# A minibinder against the ycf27 regulator

A glutamate projected from a target helix, setting a negative charge beside a surface of glycine, alanine and leucine. It belonged to the putative transcriptional regulator ycf27 from Anaeromyxobacter, which a 78-residue minibinder faced with its first and third helices. All structures and binding effects described here were computed, and none was measured.

Target: MEEHRETAQPKVLLVEDDDDLRVAMAGCLAGAGFDVTLVATGADAVRAALRDHPQVMVIDVMLPDSGGLGVAEALHRYPELERVPVLFTTGLAAPAVKALLAPAPVLFKPFGRRQLLSAVRSAVDPSLASGRAGPSTSAHGSTGSP

Starting binder: DDENFLFTFFLRMIMRMVEKLEKKAPQDEELQEEMQQFRKELEKLEKSNGKLTKKEIYKLERTLIKKLIEFYEAVQSQ

Folding the sequences together gives this model.
Amino acid sequence: MEEHRETAQPKVLLVEDDDDLRVAMAGCLAGAGFDVTLVATGADAVRAALRDHPQVMVIDVMLPDSGGLGVAEALHRYPELERVPVLFTTGLAAPAVKALLAPAPVLFKPFGRRQLLSAVRSAVDPSLASGRAGPSTSAHGSTGSP
Amino acid sequence: DDENFLFTFFLRMIMRMVEKLEKKAPQDEELQEEMQQFRKELEKLEKSNGKLTKKEIYKLERTLIKKLIEFYEAVQSQ
């Protein structure tokens, strides 16, 4: 019997070594309807990607035990993963990093929930990147936080 | 081992980025020599990768990315 049955939620693999940030990002994405798998290392990222076949990977450029760039490059070794979009996150200097990683999208820390959601949605469905100009239904209080 | 495996792909990505930068500054001989020497160092690291510890790999990745950024900025400033 299959472990998952019919999930309509897009799968996101989140690679972030900072525990607090990883949990916050996962909560944001899950609250927006994404099926999020969390890993803290590059090695776990490759294994999780092969297992789950995510529709997008969100990868920190600066992972302490294996670089996020190495993970992104390694995906090309696996035909089933070579088309998985990658969204990079980073605290590094913006102009050089964005130019060097082009055409991959880059979110610079710090970023807000709206920036994260917009970037992930665009990576999952590229047709949304050009057509969604108006934020019409975004409420300030997306949740009643504890 | 997993860190060493991924470091190989990291090095390959950095080498490709340096190659792109070399094409953007073909007339600057000093910068070309620096980038070529850098690629030689990356090849050496790839060959000795199995001898690197996790701590050394982490430090190297940070150093190599910063050096790549420096090359990018030098190419842009010509």

Each variant was made from the best design so far, called the reference, and compared with it.

## Helix 1 and the target's helical face

The first variant was L6→Y/L21→W. Binder L6 had packed against target G42, S66 and V71, while L21 grazed target L100. Given these mutations, the model expected greatly diminished binding. No reliable pose emerged. Tyrosine may have been too bulky for its niche, though tryptophan could also have contributed.

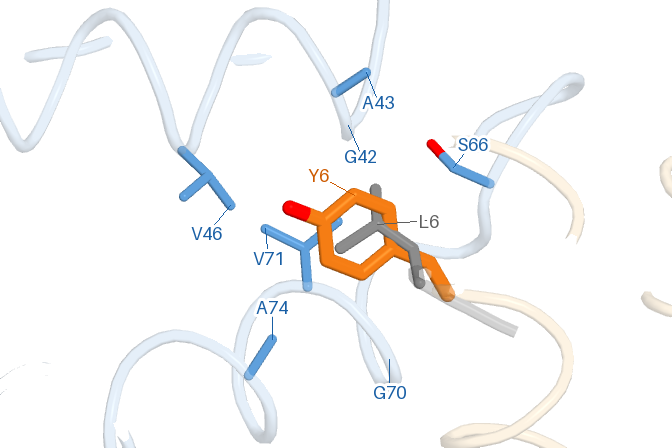
L6→Y near target G42, S66 and V71, with the old side chain gray, the new one orange and target residues blue. Only one of the repeated predictions is pictured each time, with dashes for its possible hydrogen bonds; the text counts only contacts that most of the models share.

D2→M replaced an aspartate that touched target A43 and formed a salt bridge with target R47. Against the reference, this variant won on predicted affinity and took its place. Methionine kept the A43 contact without the bridge, suggesting that nonpolar packing was worth more here than an exposed ion pair.

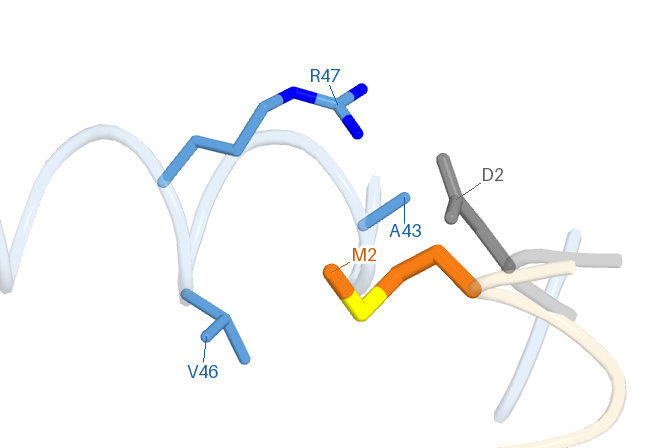
D2→M beside target A43, V46 and R47.

In L6→Q/F9→D/R62→W, the original leucine had touched target G42, V46, S66 and V71, the phenylalanine target G70, E73, A74 and R77, and the arginine target M62. The combination appeared highly unfavorable to modelled binding. It could not be placed with confidence. Two hydrophobic contacts had turned polar, with aspartate potentially repelled by target E73, but no single cause was isolated.

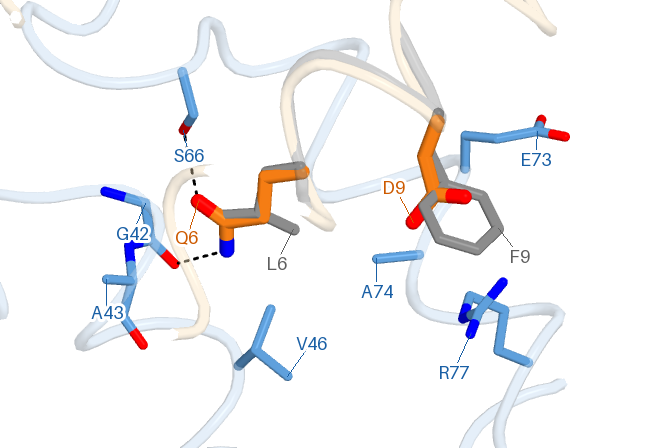
L6→Q and F9→D near target V46, S66, E73 and R77.

L6→S/F10→R/Y72→I changed the same leucine, a phenylalanine resting on target L69, and a tyrosine covering target A96, A99 and L100. The predicted result was a far looser binder. Its pose was again uncertain, plausibly because both helices had given up hydrophobic surface at once.

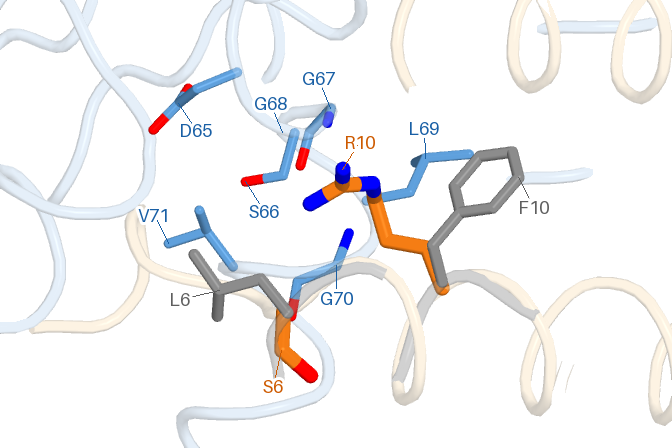
L6→S and F10→R, overlaid on the earlier design's pose, near target S66, L69 and V71.

L6→I/F9→L/M13→R revisited positions 6 and 9 and replaced a methionine lying against target L69 and E73. With these mutations the model expected improved binding, and all three were carried forward. I6 packed on target V46, S66, G70 and V71, L9 touched E73 and A74, and R13 formed a salt bridge with E73. The set apparently preserved nonpolar packing while adding a complementary charge, although this comparison could not divide the credit.

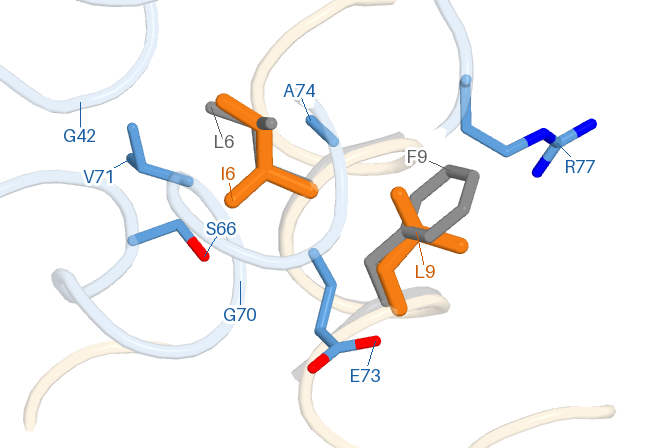
L6→I and F9→L among target S66, G70, V71, E73 and A74.

## Around target M62 and L100

R62→V altered an arginine that leaned on target M62. This variant lost to the reference on predicted affinity. Valine still touched M62, but binder E61 lost a hydrogen bond to target S66. A short, β-branched side chain may have suited this helical position poorly.

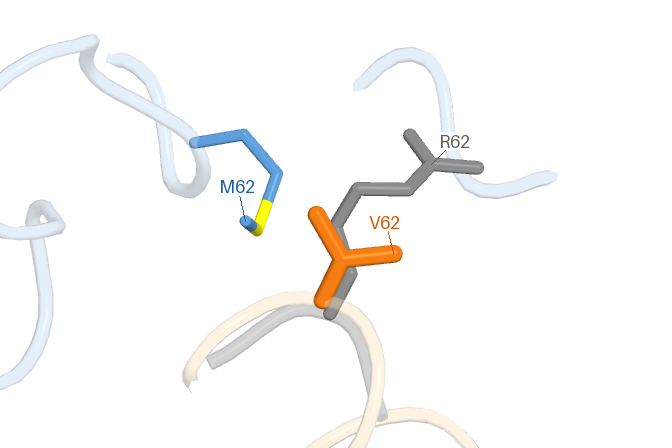
R62→V beside target M62.

M17→F exchanged a methionine packed against target L100. The mutation seemed favorable to computed binding and entered the reference. Phenylalanine reached both A99 and L100, probably offering this nonpolar patch a broader, more rigid partner. Binder I14 gained contact with L100 as binder L68 lost it, and R13 added packing on target L69 and a hydrogen bond to the backbone of target A102.

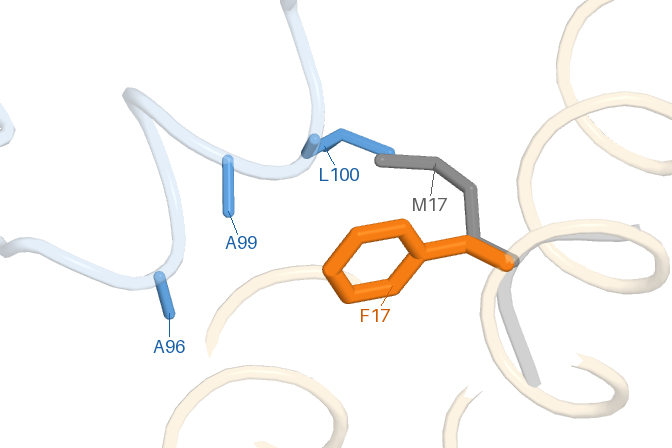
M17→F near target A96, A99 and L100.

I65→M replaced an isoleucine that only brushed target V61, M62, L92 and V97. The variant was predicted to be on par with the reference and was not kept. M65 and binder L68 both reached target L100, but extra packing on an already covered leucine evidently added little.

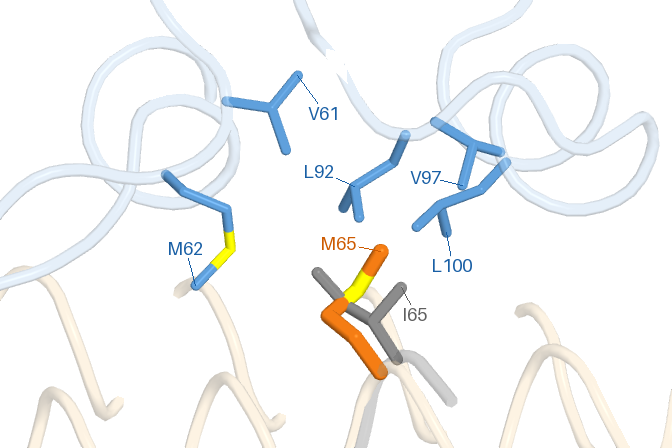
I65→M among target V61, M62, L92, V97 and L100.

R13→M restored the original methionine. The arginine had packed on target L69 and E73, formed a salt bridge with E73, and hydrogen-bonded to the backbone of L100 and A102. Given this reversion, the model expected sharply diminished binding. Methionine touched L69, E73 and L100 but could make none of those polar bonds, and binder F7 and E61 also lost hydrogen bonds to target S66. Arginine's value therefore seemed to lie in its charged tip, which tied two parts of the target together.

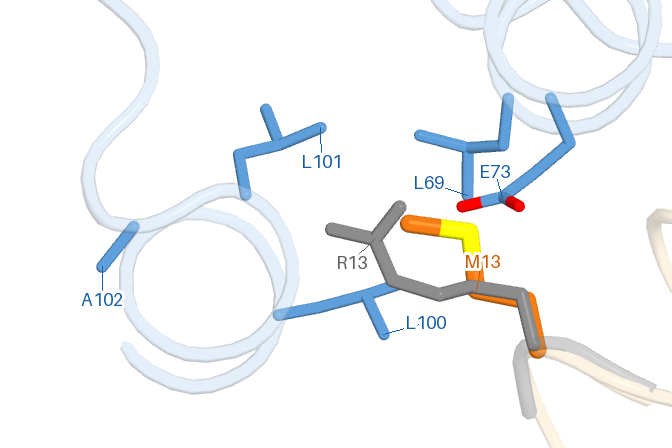
R13→M near target L69, E73, L100 and A102.

## The target loop from M62 to G67

Y58→K replaced a tyrosine spread over target M62, L63 and P64. It tied with the reference on predicted affinity, so tyrosine stayed. Lysine retained only the P64 contact, implying that the ring's wider coverage contributed little.

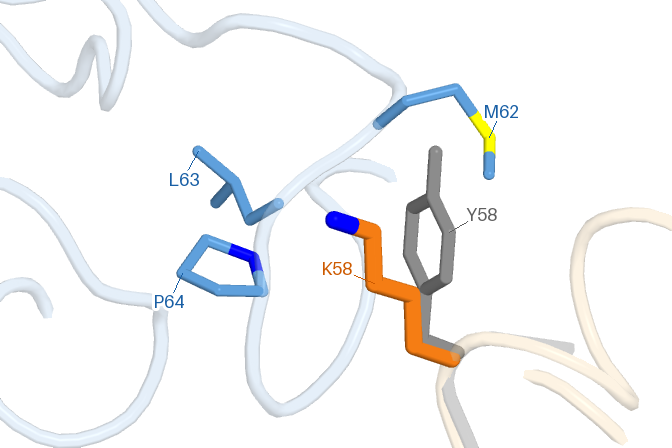
Y58→K beside target M62, L63 and P64.

E61→S shortened a glutamate that hydrogen-bonded to target S66 and the backbone of G67. The change appeared unfavorable to modelled binding. Serine barely reached M62 and S66, and binder F7 lost its backbone hydrogen bond to S66. A polar group alone was presumably insufficient without the length to reach the loop.

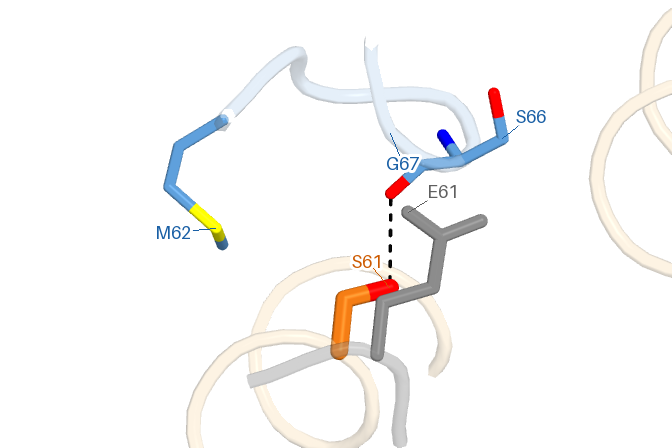
E61→S near target M62, S66 and G67.

In E3→N/R62→E, the original glutamate had touched target A43 and sat against the like-charged target D65, while the arginine lay on target M62. The variant was predicted to bind more tightly and became the reference. N3 hydrogen-bonded to target S66 through both backbone and side chain, whereas binder F7 and E61 lost their bonds to that serine. E62 hardly touched M62. Relief of repulsion and the new bonds offered a plausible explanation, though neither mutation was tested alone.

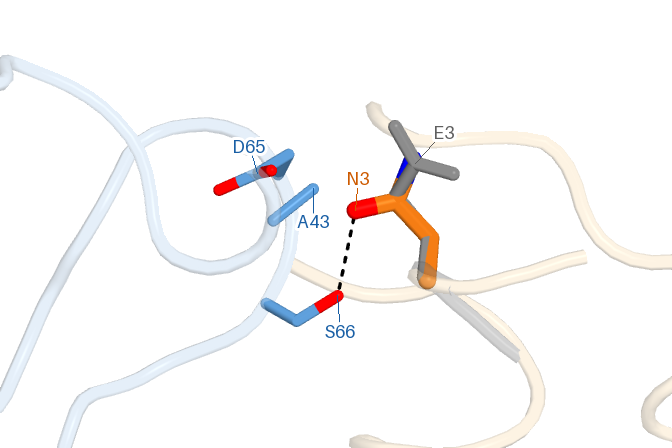
E3→N beside target A43, D65 and S66.

K54→T/Y58→K/E61→L changed a lysine resting on target D65, the tyrosine over target M62 to P64, and the glutamate bonded to the backbone of target G67. For this set the model expected diminished binding. T54 still touched D65, K58 skimmed P64, and L61 packed on S66 and G67 without a hydrogen bond. Binder N3 also lost its bonds to S66. Since Y58→K had been neutral earlier, suspicion fell mainly on the leucine, which could not satisfy a backbone donor.

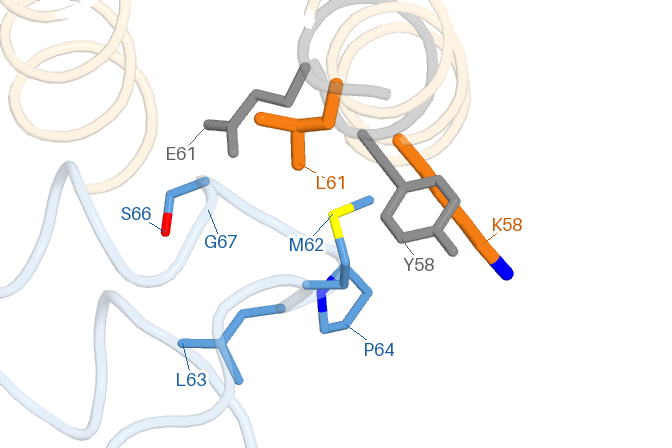
E61→L and Y58→K along target M62, P64, S66 and G67.

## Helix 2 and the margins of the loop site

G50→P altered a helix 2 glycine with no persistent target contact. The variant matched the reference on predicted affinity and was set aside. Proline likewise stayed clear of the target, which probably explained the indifference.

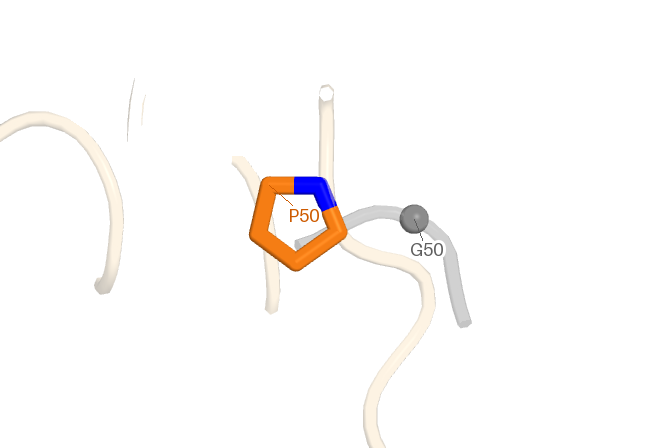
G50→P, with no target residue near enough to draw.

E22→R/E61→L/E73→D combined the loop-facing leucine with changes to two binder glutamates, E22 and E73, that had no lasting target contact. It seemed strongly unfavorable to computed binding. L61 packed on target M62, S66 and G67, but the G67 hydrogen bond and both bonds from binder N3 to S66 again disappeared. R22 and D73 made no steady contacts, so the interface did not explain why this loss exceeded the earlier one involving L61.

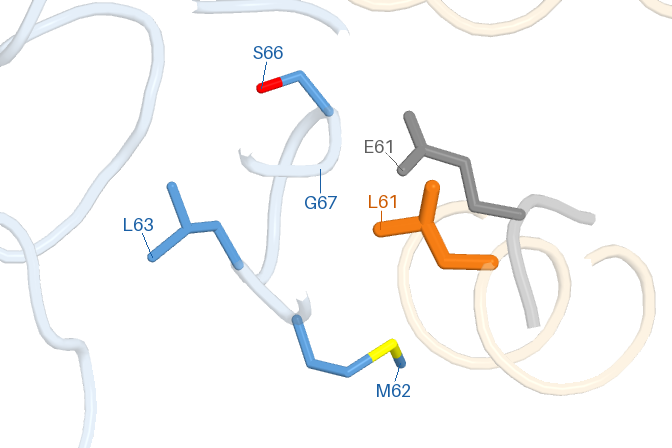
E61→L near target M62, L63, S66 and G67.

N49→A/K54→T replaced an asparagine away from the interface and the lysine on target D65. Predicted binding was about level with the reference, which was retained. A49 remained out of contact and T54 still touched D65. A positive charge there appeared dispensable, further implicating L61 in the earlier K54→T/Y58→K/E61→L variant.

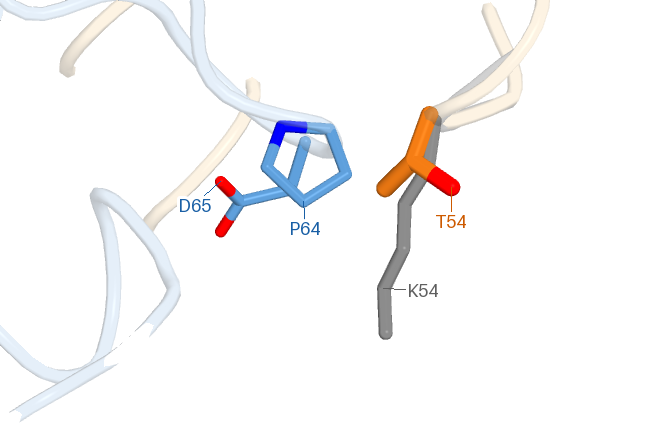
K54→T beside target P64 and D65.

## What the target asked of a binder

The best design carried D2→M/E3→N/L6→I/F9→L/M13→R/M17→F/R62→E. It had a confidently modelled interface and was predicted to bind far better than the starting design.

Final binder: DMNNFIFTLFLRRIMRFVEKLEKKAPQDEELQEEMQQFRKELEKLEKSNGKLTKKEIYKLEETLIKKLIEFYEAVQSQ

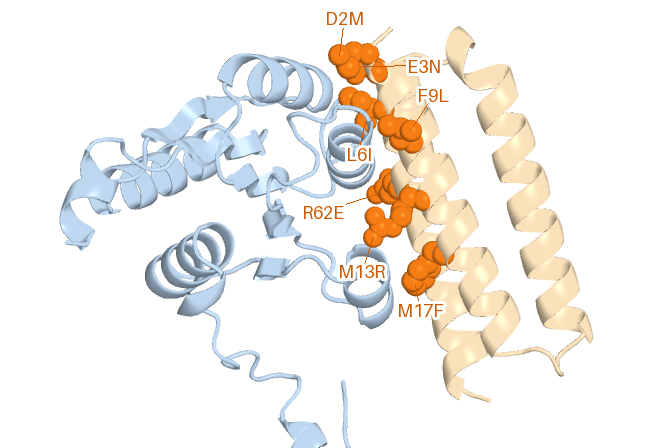
The final complex, with the target pale blue, the binder pale orange and side chains differing from the start as orange spheres.

The predictions favored hydrophobic packing held in place by a few polar anchors. The clearest anchor was arginine at binder position 13, linking target E73 to the backbone at L100 and A102. At the loop, they favored a long hydrogen-bond acceptor at position 61, glutamate reaching target G67. Neutral asparagine at position 3 suited target D65 and S66, although it was tested only together with E62.

For packing, the model preferred methionine at binder position 2 against target A43 and phenylalanine at 17 against target A99 and L100. Aliphatic residues at 6 and 9 fitted the surface around target G70, V71 and A74. Binder positions 54, 58 and 65 tolerated the alternatives tried.

The predictions argued against methionine at 13, serine or leucine at 61, and valine at 62. With less certainty, because the mutations came in groups, they also discouraged aromatic or polar residues at 6, acid at 9, and stripping the aromatic rings from positions 10 and 72.